# Side-chain swaps in a minibinder against a DUF1877 family protein

The target is a DUF1877 family protein from Actinomycetes, possibly one domain of it, and the binder is an 81-residue minibinder.

Target sequence: MSTHVMYARFSPEQLVRYADDWYAVVEWYGEQDESDVPTVSIPKKSIDLFEFLLSDTGTPVTLYTLGIEEGTIRQPEDVEPWLLSEVGEFFEPWCVTPAGVTALAAALGRHTFDALVARADPAKMAAAKVALVPDRGRRKDFDKSHYEELAGFLADAAAAGEGLIVFYED

Starting binder: NNIEKIRQALKFVRRIFKILKKTKNPKKQRKFLRIIEILFDLIFKFAKKAGYPNKGLLEKVLKALKEVLKFVKERKKKEKQ

Computed backbone of the complex, before any changes:
Amino acid sequence: MSTHVMYARFSPEQLVRYADDWYAVVEWYGEQDESDVPTVSIPKKSIDLFEFLLSDTGTPVTLYTLGIEEGTIRQPEDVEPWLLSEVGEFFEPWCVTPAGVTALAAALGRHTFDALVARADPAKMAAAKVALVPDRGRRKDFDKSHYEELAGFLADAAAAGEGLIVFYED
Amino acid sequence: NNIEKIRQALKFVRRIFKILKKTKNPKKQRKFLRIIEILFDLIFKFAKKAGYPNKGLLEKVLKALKEVLKFVKERKKKEKQ
Repeated sequence: MSTHVMYARFSPEQLVRYADDWYAVVEWYGEQDESDVPTVSIPKKSIDLFEFLLSDTGTPVTLYTLGIEEGTIRQPEDVEPWLLSEVGEFFEPWCVTPAGVTALAAALGRHTFDALVARADPAKMAAAKVALVPDRGRRKDFDKSHYEELAGFLADAAAAGEGLIVFYED
Repeated sequence: NNIEKIRQALKFVRRIFKILKKTKNPKKQRKFLRIIEILFDLIFKFAKKAGYPNKGLLEKVLKALKEVLKFVKERKKKEKQ
């Protein structure tokens, strides 16, 4: 199974409550299939490619980690930090504020995927260990389709004044 | 203190197990079970380092493990139906 990044849209009010309650986030994630919260799931390799391609646009973006100035989810007070670090895969969900979503939507919306690829230096891509997925059978325009899906998802969330919670799935 | 680490990890097992029992998606169940597995590995590591000195606590650990294993067994049975 390939690694994916899942983005889930939440109202500002939901984000305030989830950002303060790590167990509520984990519980929502476990029951996510029964939720009507809009989500999108993008391959990690595509996310890495998008971040690389956008790096020279004058506004760096980070699409799967929230260390780019967004809020962290408050760790549970009844579990010591050393113990959370041992199970790291699951306490890494991040919040993106509505303002953060607006910035990400603008960054992706300023460019077409084709324009980003046309300006990219193949040697720099190889050095960064990113590449397009080859067109084979049902995988035509694989990365382009995911870029457009993510850009549209972010634009919709921004228009709704929503934020996100972001999950790393492998 | 290894005993305290066992107690903390067991408490976390119970919290994650409560969430696992509410989880229907098999992929997400496996993620929570992996977390629980890591926690039990830590518990037994600390129990070995402590020389297994606290019978009451070890009994609680084994009870929790049996509950998790029973849950896994029942879920696998339902998945084959």

The site is largely helical. It combines nonpolar and aromatic target residues, including W22, Y23, V26, W82, L83, V87 and F90, with acidic ones such as E27, D33, E34 and E86. The binder meets it with two helices and their connecting loop.

All structures and changes in binding are predictions, not measurements. Each candidate is built on the incumbent, the best design so far, and compared with it.

## Q to S at position 8, F to M at position 12

In helix 1, binder Q8 touches target E80 and hydrogen-bonds to W82, while binder F12 lies against target W22, Y23, V79, L83, L84 and V87. The computed verdict is a gain, and this candidate becomes the incumbent.

S8 only grazes the target, M12 keeps all those neighbors except L84, and binder R15 loses its salt bridge to target D78. Flexible methionine may fit the hydrophobic patch more comfortably, but neither swap is isolated.

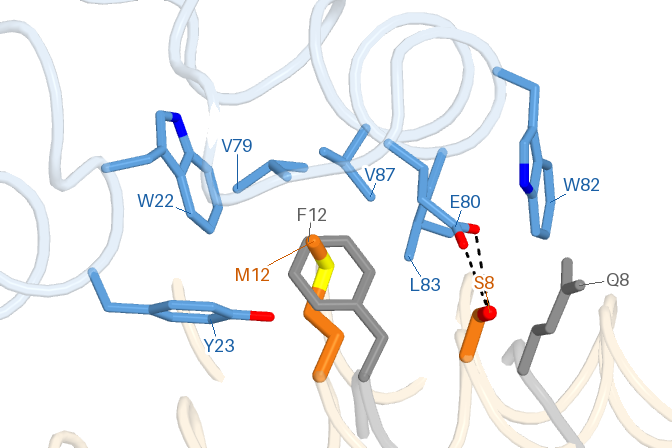
Binder swaps Q to S at position 8 and F to M at position 12 near target W22, Y23, W82 and L83, with old side chains gray, new ones orange and target residues blue. Each close-up shows one of several predicted models, with close polar atoms joined by dashes; the description keeps to bonds found in a majority of the models.

## K to Y at position 24, L to F at position 42

Binder K24, in the loop, forms a salt bridge with target E34, and binder L42, in helix 2, touches target E86. This variant is predicted to bind much less strongly.

Y24 gives up the bridge. F42 adds contact with target W82, while binder L39 leaves target V87. The larger ring may displace helix 2, though either swap could be responsible.

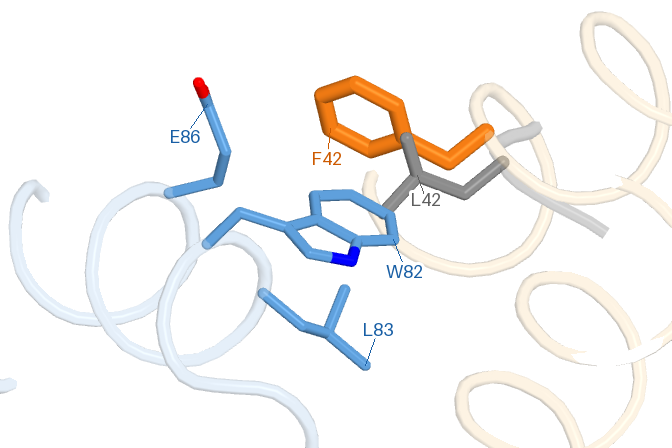
L to F at binder position 42, with target W82, L83 and E86.

## M to A at position 12, I to V at position 19

Binder M12 covers the hydrophobic patch, and I19, further along helix 1, meets target V26 and E27. Computed against the incumbent, the outcome is strongly negative for binding.

V19 keeps both partners, whereas A12 reaches only target Y23. An underfilled patch is the likelier cause, although the swaps come together.

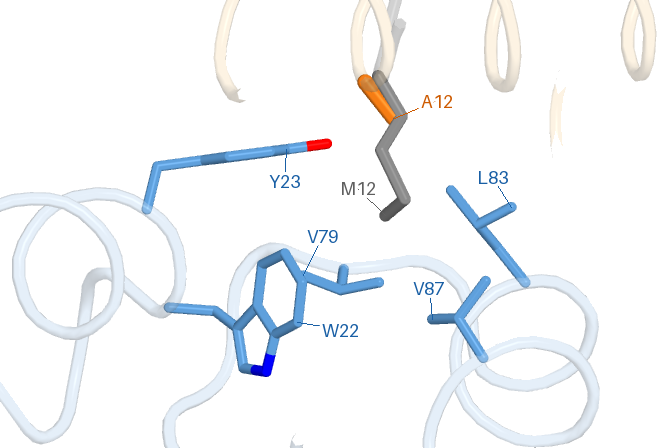
M to A at binder position 12, with target W22, Y23, V79, L83 and V87.

## I to H at position 38

Binder I38, in helix 2, rests against target F90. Predicted affinity goes up, and this candidate becomes the incumbent.

H38 keeps F90 and hydrogen-bonds to target E86. Binder I35 also reaches F90, while L39 leaves target L83. A polar ring plausibly suits this border between an aromatic and an acidic residue.

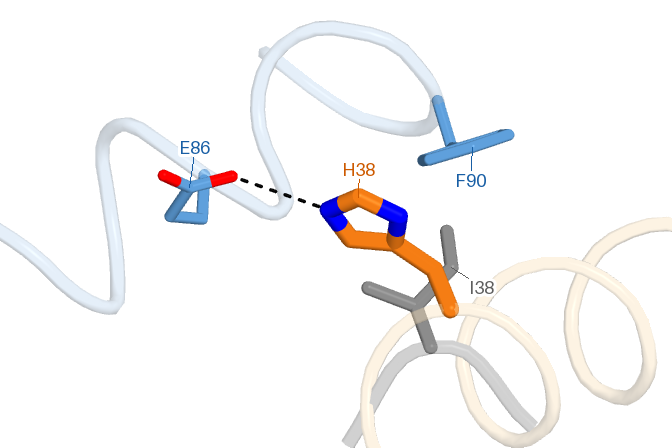
I to H at binder position 38, with target E86 and F90.

## I to P at position 16

Binder I16, within helix 1, contacts target W22. The predicted verdict is a large loss.

P16 makes no lasting contact, and binder M12 loses target W22 and Y23. Proline lacks the amide hydrogen needed within a helix and probably distorts it, which new salt bridges from binder R15 and K18 to target E27 do not offset.

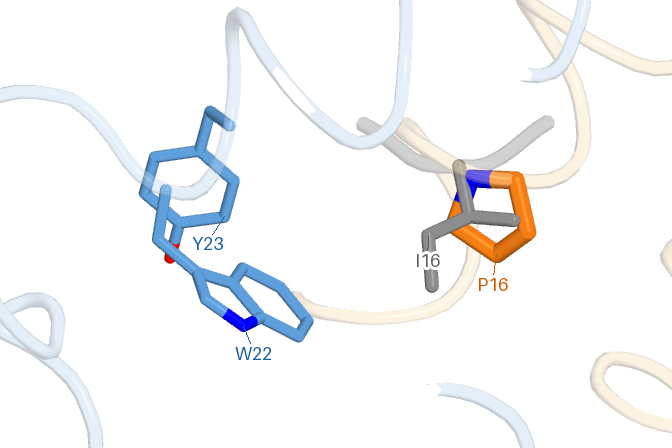
I to P at binder position 16, with target W22 and Y23.

## F to L at position 32

Binder F32, in helix 2, covers target V26, Y29 and G30. The variant is expected to bind about as strongly, so the incumbent stays.

L32 only brushes V26 and Y29. A new hydrogen bond from binder K27 to the target D170 backbone may compensate, although binder K31 loses one to the target F90 backbone.

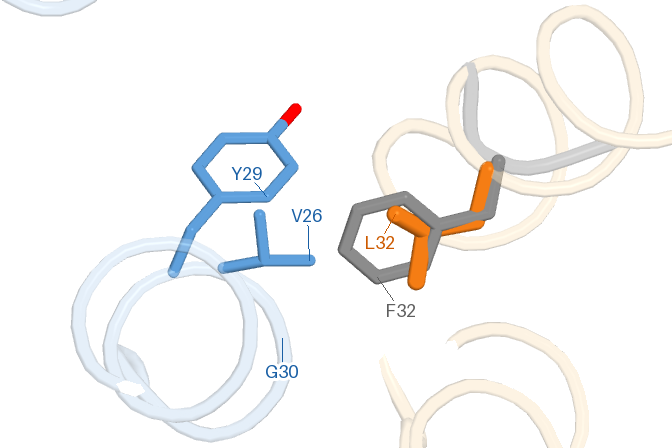
F to L at binder position 32, with target V26, Y29 and G30.

## S to F at position 8, K to E at position 22

In helix 1, binder S8 grazes target L83, and binder K22 forms a salt bridge with target E27. The computed outcome is negative for binding.

F8 meets target E80, while E22 has no stable partner. Placing a negative charge near E27 is a plausible cost, but the phenylalanine may contribute.

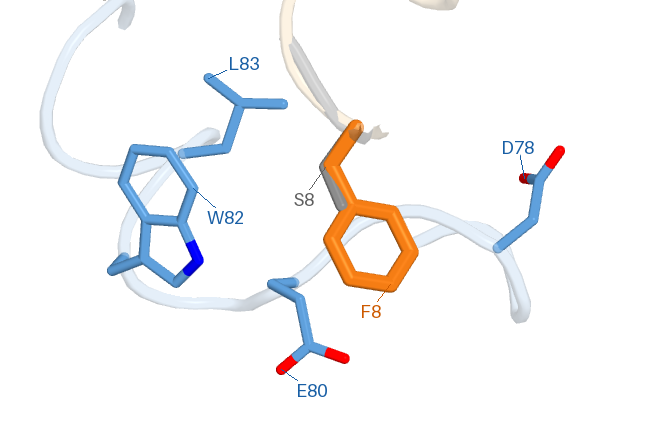
S to F at binder position 8, with target D78, E80, W82 and L83.

## R to F at position 34

Binder R34, in helix 2, lies against target F90. Predicted affinity stays about the same, and the swap is not kept.

F34 has the same partner, suggesting that arginine's long side chain and an aromatic ring serve equally well here.

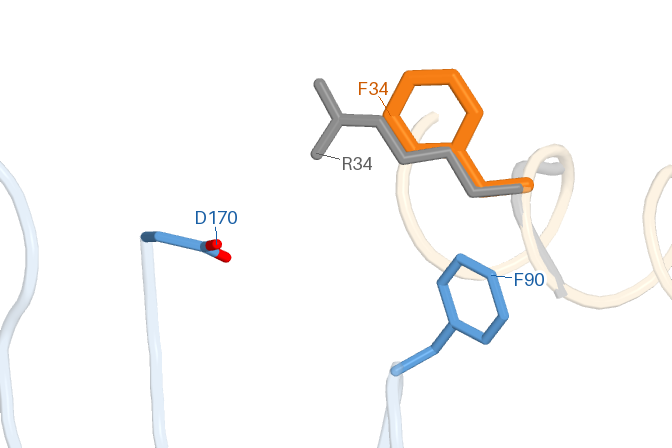
R to F at binder position 34, with target F90 and D170.

## T to V at position 23

Binder T23, in the loop, touches target G30. The computed verdict is neutral, leaving the incumbent in place.

Similarly shaped V23 keeps that contact, so the threonine hydroxyl appears dispensable.

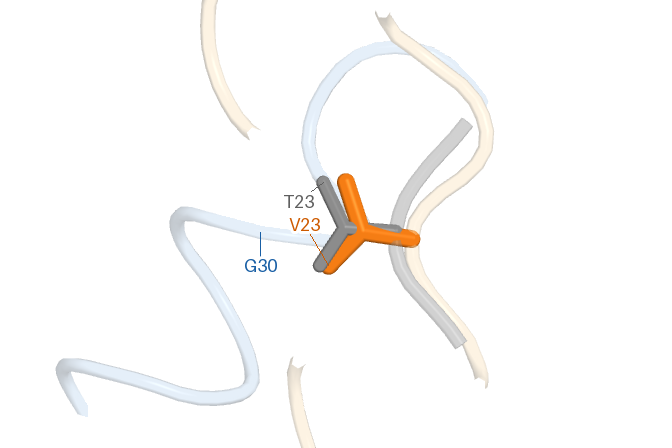
T to V at binder position 23, with target G30.

## I to A at position 35

Binder I35, in helix 2, sits against target V87 and F90. This variant is predicted to bind less strongly.

A35 touches target F90 and F91 but not V87, and binder M12 loses target W22. A methyl group likely leaves this hydrophobic surface poorly covered.

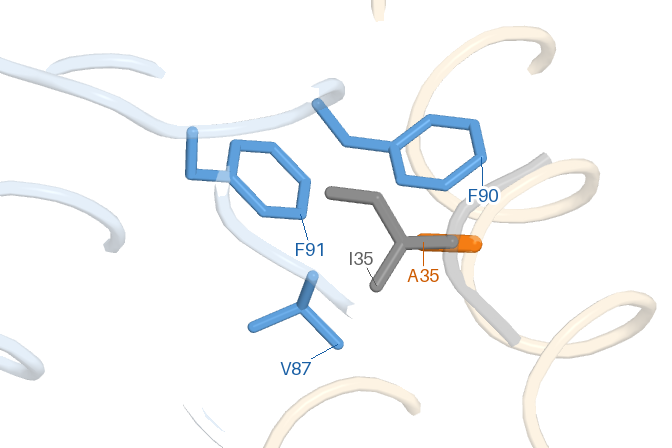
I to A at binder position 35, with target V87, F90 and F91.

## K to H at position 24

Binder K24 pairs with target E34 from the loop. The computed outcome is flat for binding, and lysine is retained.

H24 merely skims target G30 and E34, so the salt bridge seems optional. This casts suspicion on F42 in the earlier pair, without clearing the bulkier Y24.

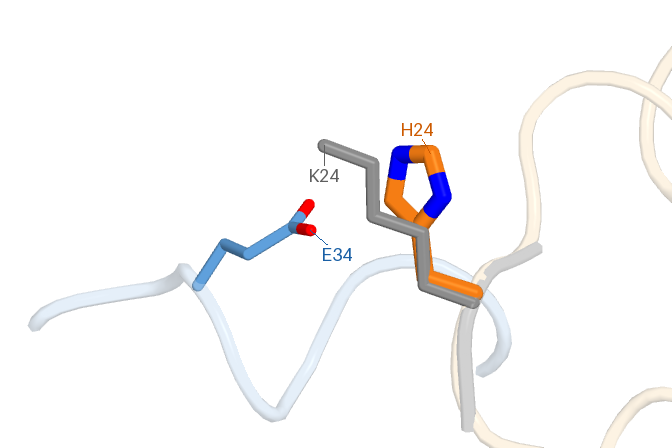
K to H at binder position 24, with target E34.

## R to T at position 15

Binder R15, in helix 1, contacts target Y23. Predicted affinity is essentially unchanged, and the incumbent stands.

T15 still reaches Y23, and a few losses elsewhere, including the bridge from binder K28 to target D33, carry no evident cost. Neither length nor charge seems necessary at position 15.

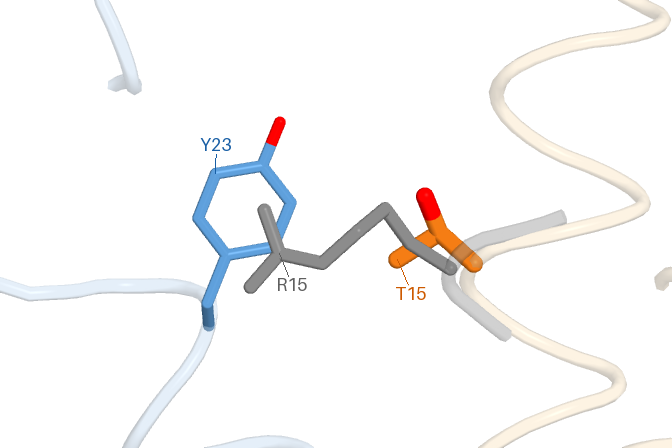
R to T at binder position 15, with target Y23.

## A to F at position 9

Binder A9, in helix 1, makes slight contact with target L83. The predicted verdict is a large loss.

F9 meets target W82 and L83, but binder L39 loses target V87. Despite its hydrophobic neighbors, the ring probably lacks room and pushes the surfaces apart.

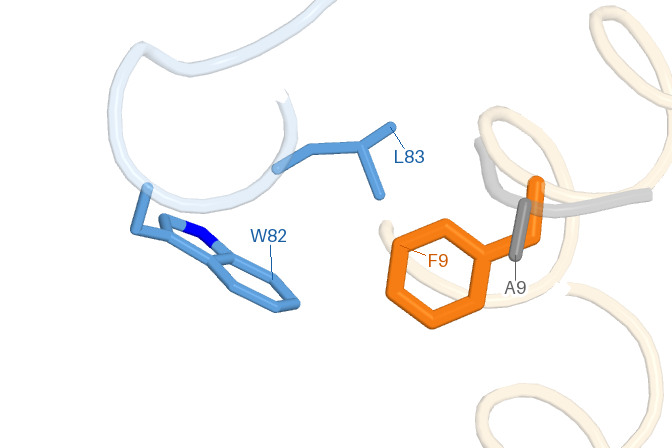
A to F at binder position 9, with target W82 and L83.

## H to M at position 38

Binder H38 touches target F90 and hydrogen-bonds to E86. The variant is expected to bind about as strongly, so histidine stays.

M38 trades E86 for target V87 and keeps F90. The hydrogen bond thus seems replaceable by nonpolar contact. Both residues may benefit from reaching a second partner, which isoleucine lacks.

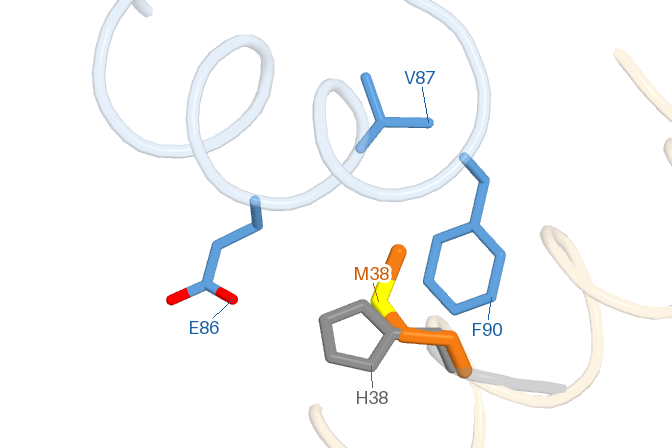
H to M at binder position 38, with target E86, V87 and F90.

## K to E at position 22, N to H at position 25

Binder K22 bridges to target E27, and loop residue N25 hydrogen-bonds to target D33. Computed against the incumbent, the outcome is negative for binding.

E22 only grazes target E31, H25 holds no consistent contact, and binder K28 loses its bridge to D33. Both candidates carrying E22 fare worse, consistent with charge repulsion, though neither isolates it.

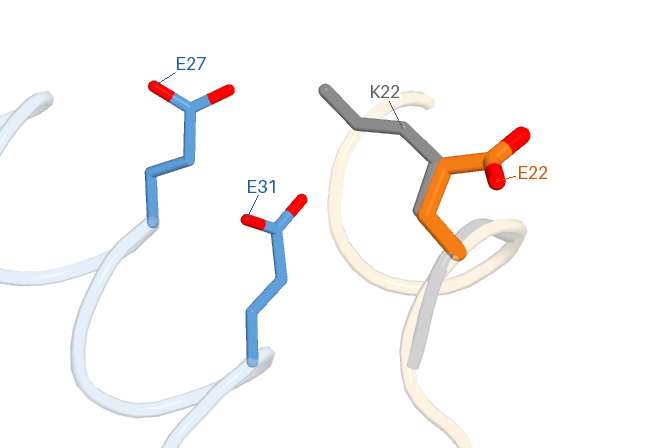
K to E at binder position 22, with target E27 and E31.

## The final design and what the target favors

The best design carries Q to S at position 8, F to M at position 12 and I to H at position 38. It has a confidently modelled interface and is predicted to bind far better than the start.

Final binder: NNIEKIRSALKMVRRIFKILKKTKNPKKQRKFLRIIEHLFDLIFKFAKKAGYPNKGLLEKVLKALKEVLKFVKERKKKEKQ

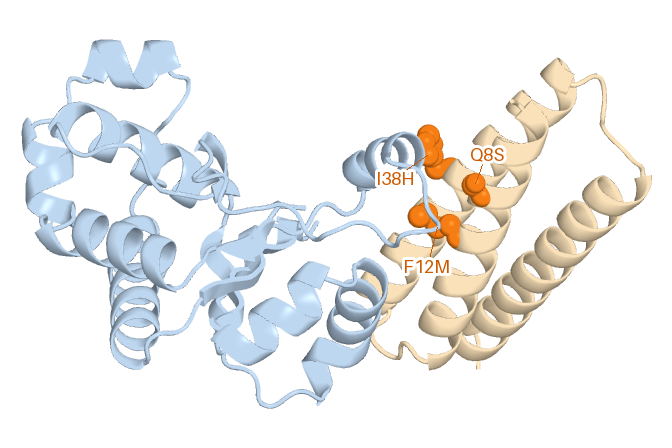
The final complex, with the target pale blue, the binder pale orange and side chains that differ from the start as orange spheres.

The predictions favor a closely fitted hydrophobic center: binder M12 and I16 at target W22, with M12 also covering Y23, L83 and V87, and a substantial nonpolar side chain at position 35 against V87 and F90. At position 38, histidine or methionine links target F90 to E86 or V87. Along the acidic edge, they tentatively favor keeping binder K22 and N25 opposite target E27 and D33. Binder positions 15, 23, 24, 32 and 34 each tolerate the single swap tried.

The predictions argue against a bulky ring at binder position 9, proline at 16 and alanine at 35. On evidence from paired swaps only, they also disfavor alanine at 12, glutamate at 22 and phenylalanine at 42.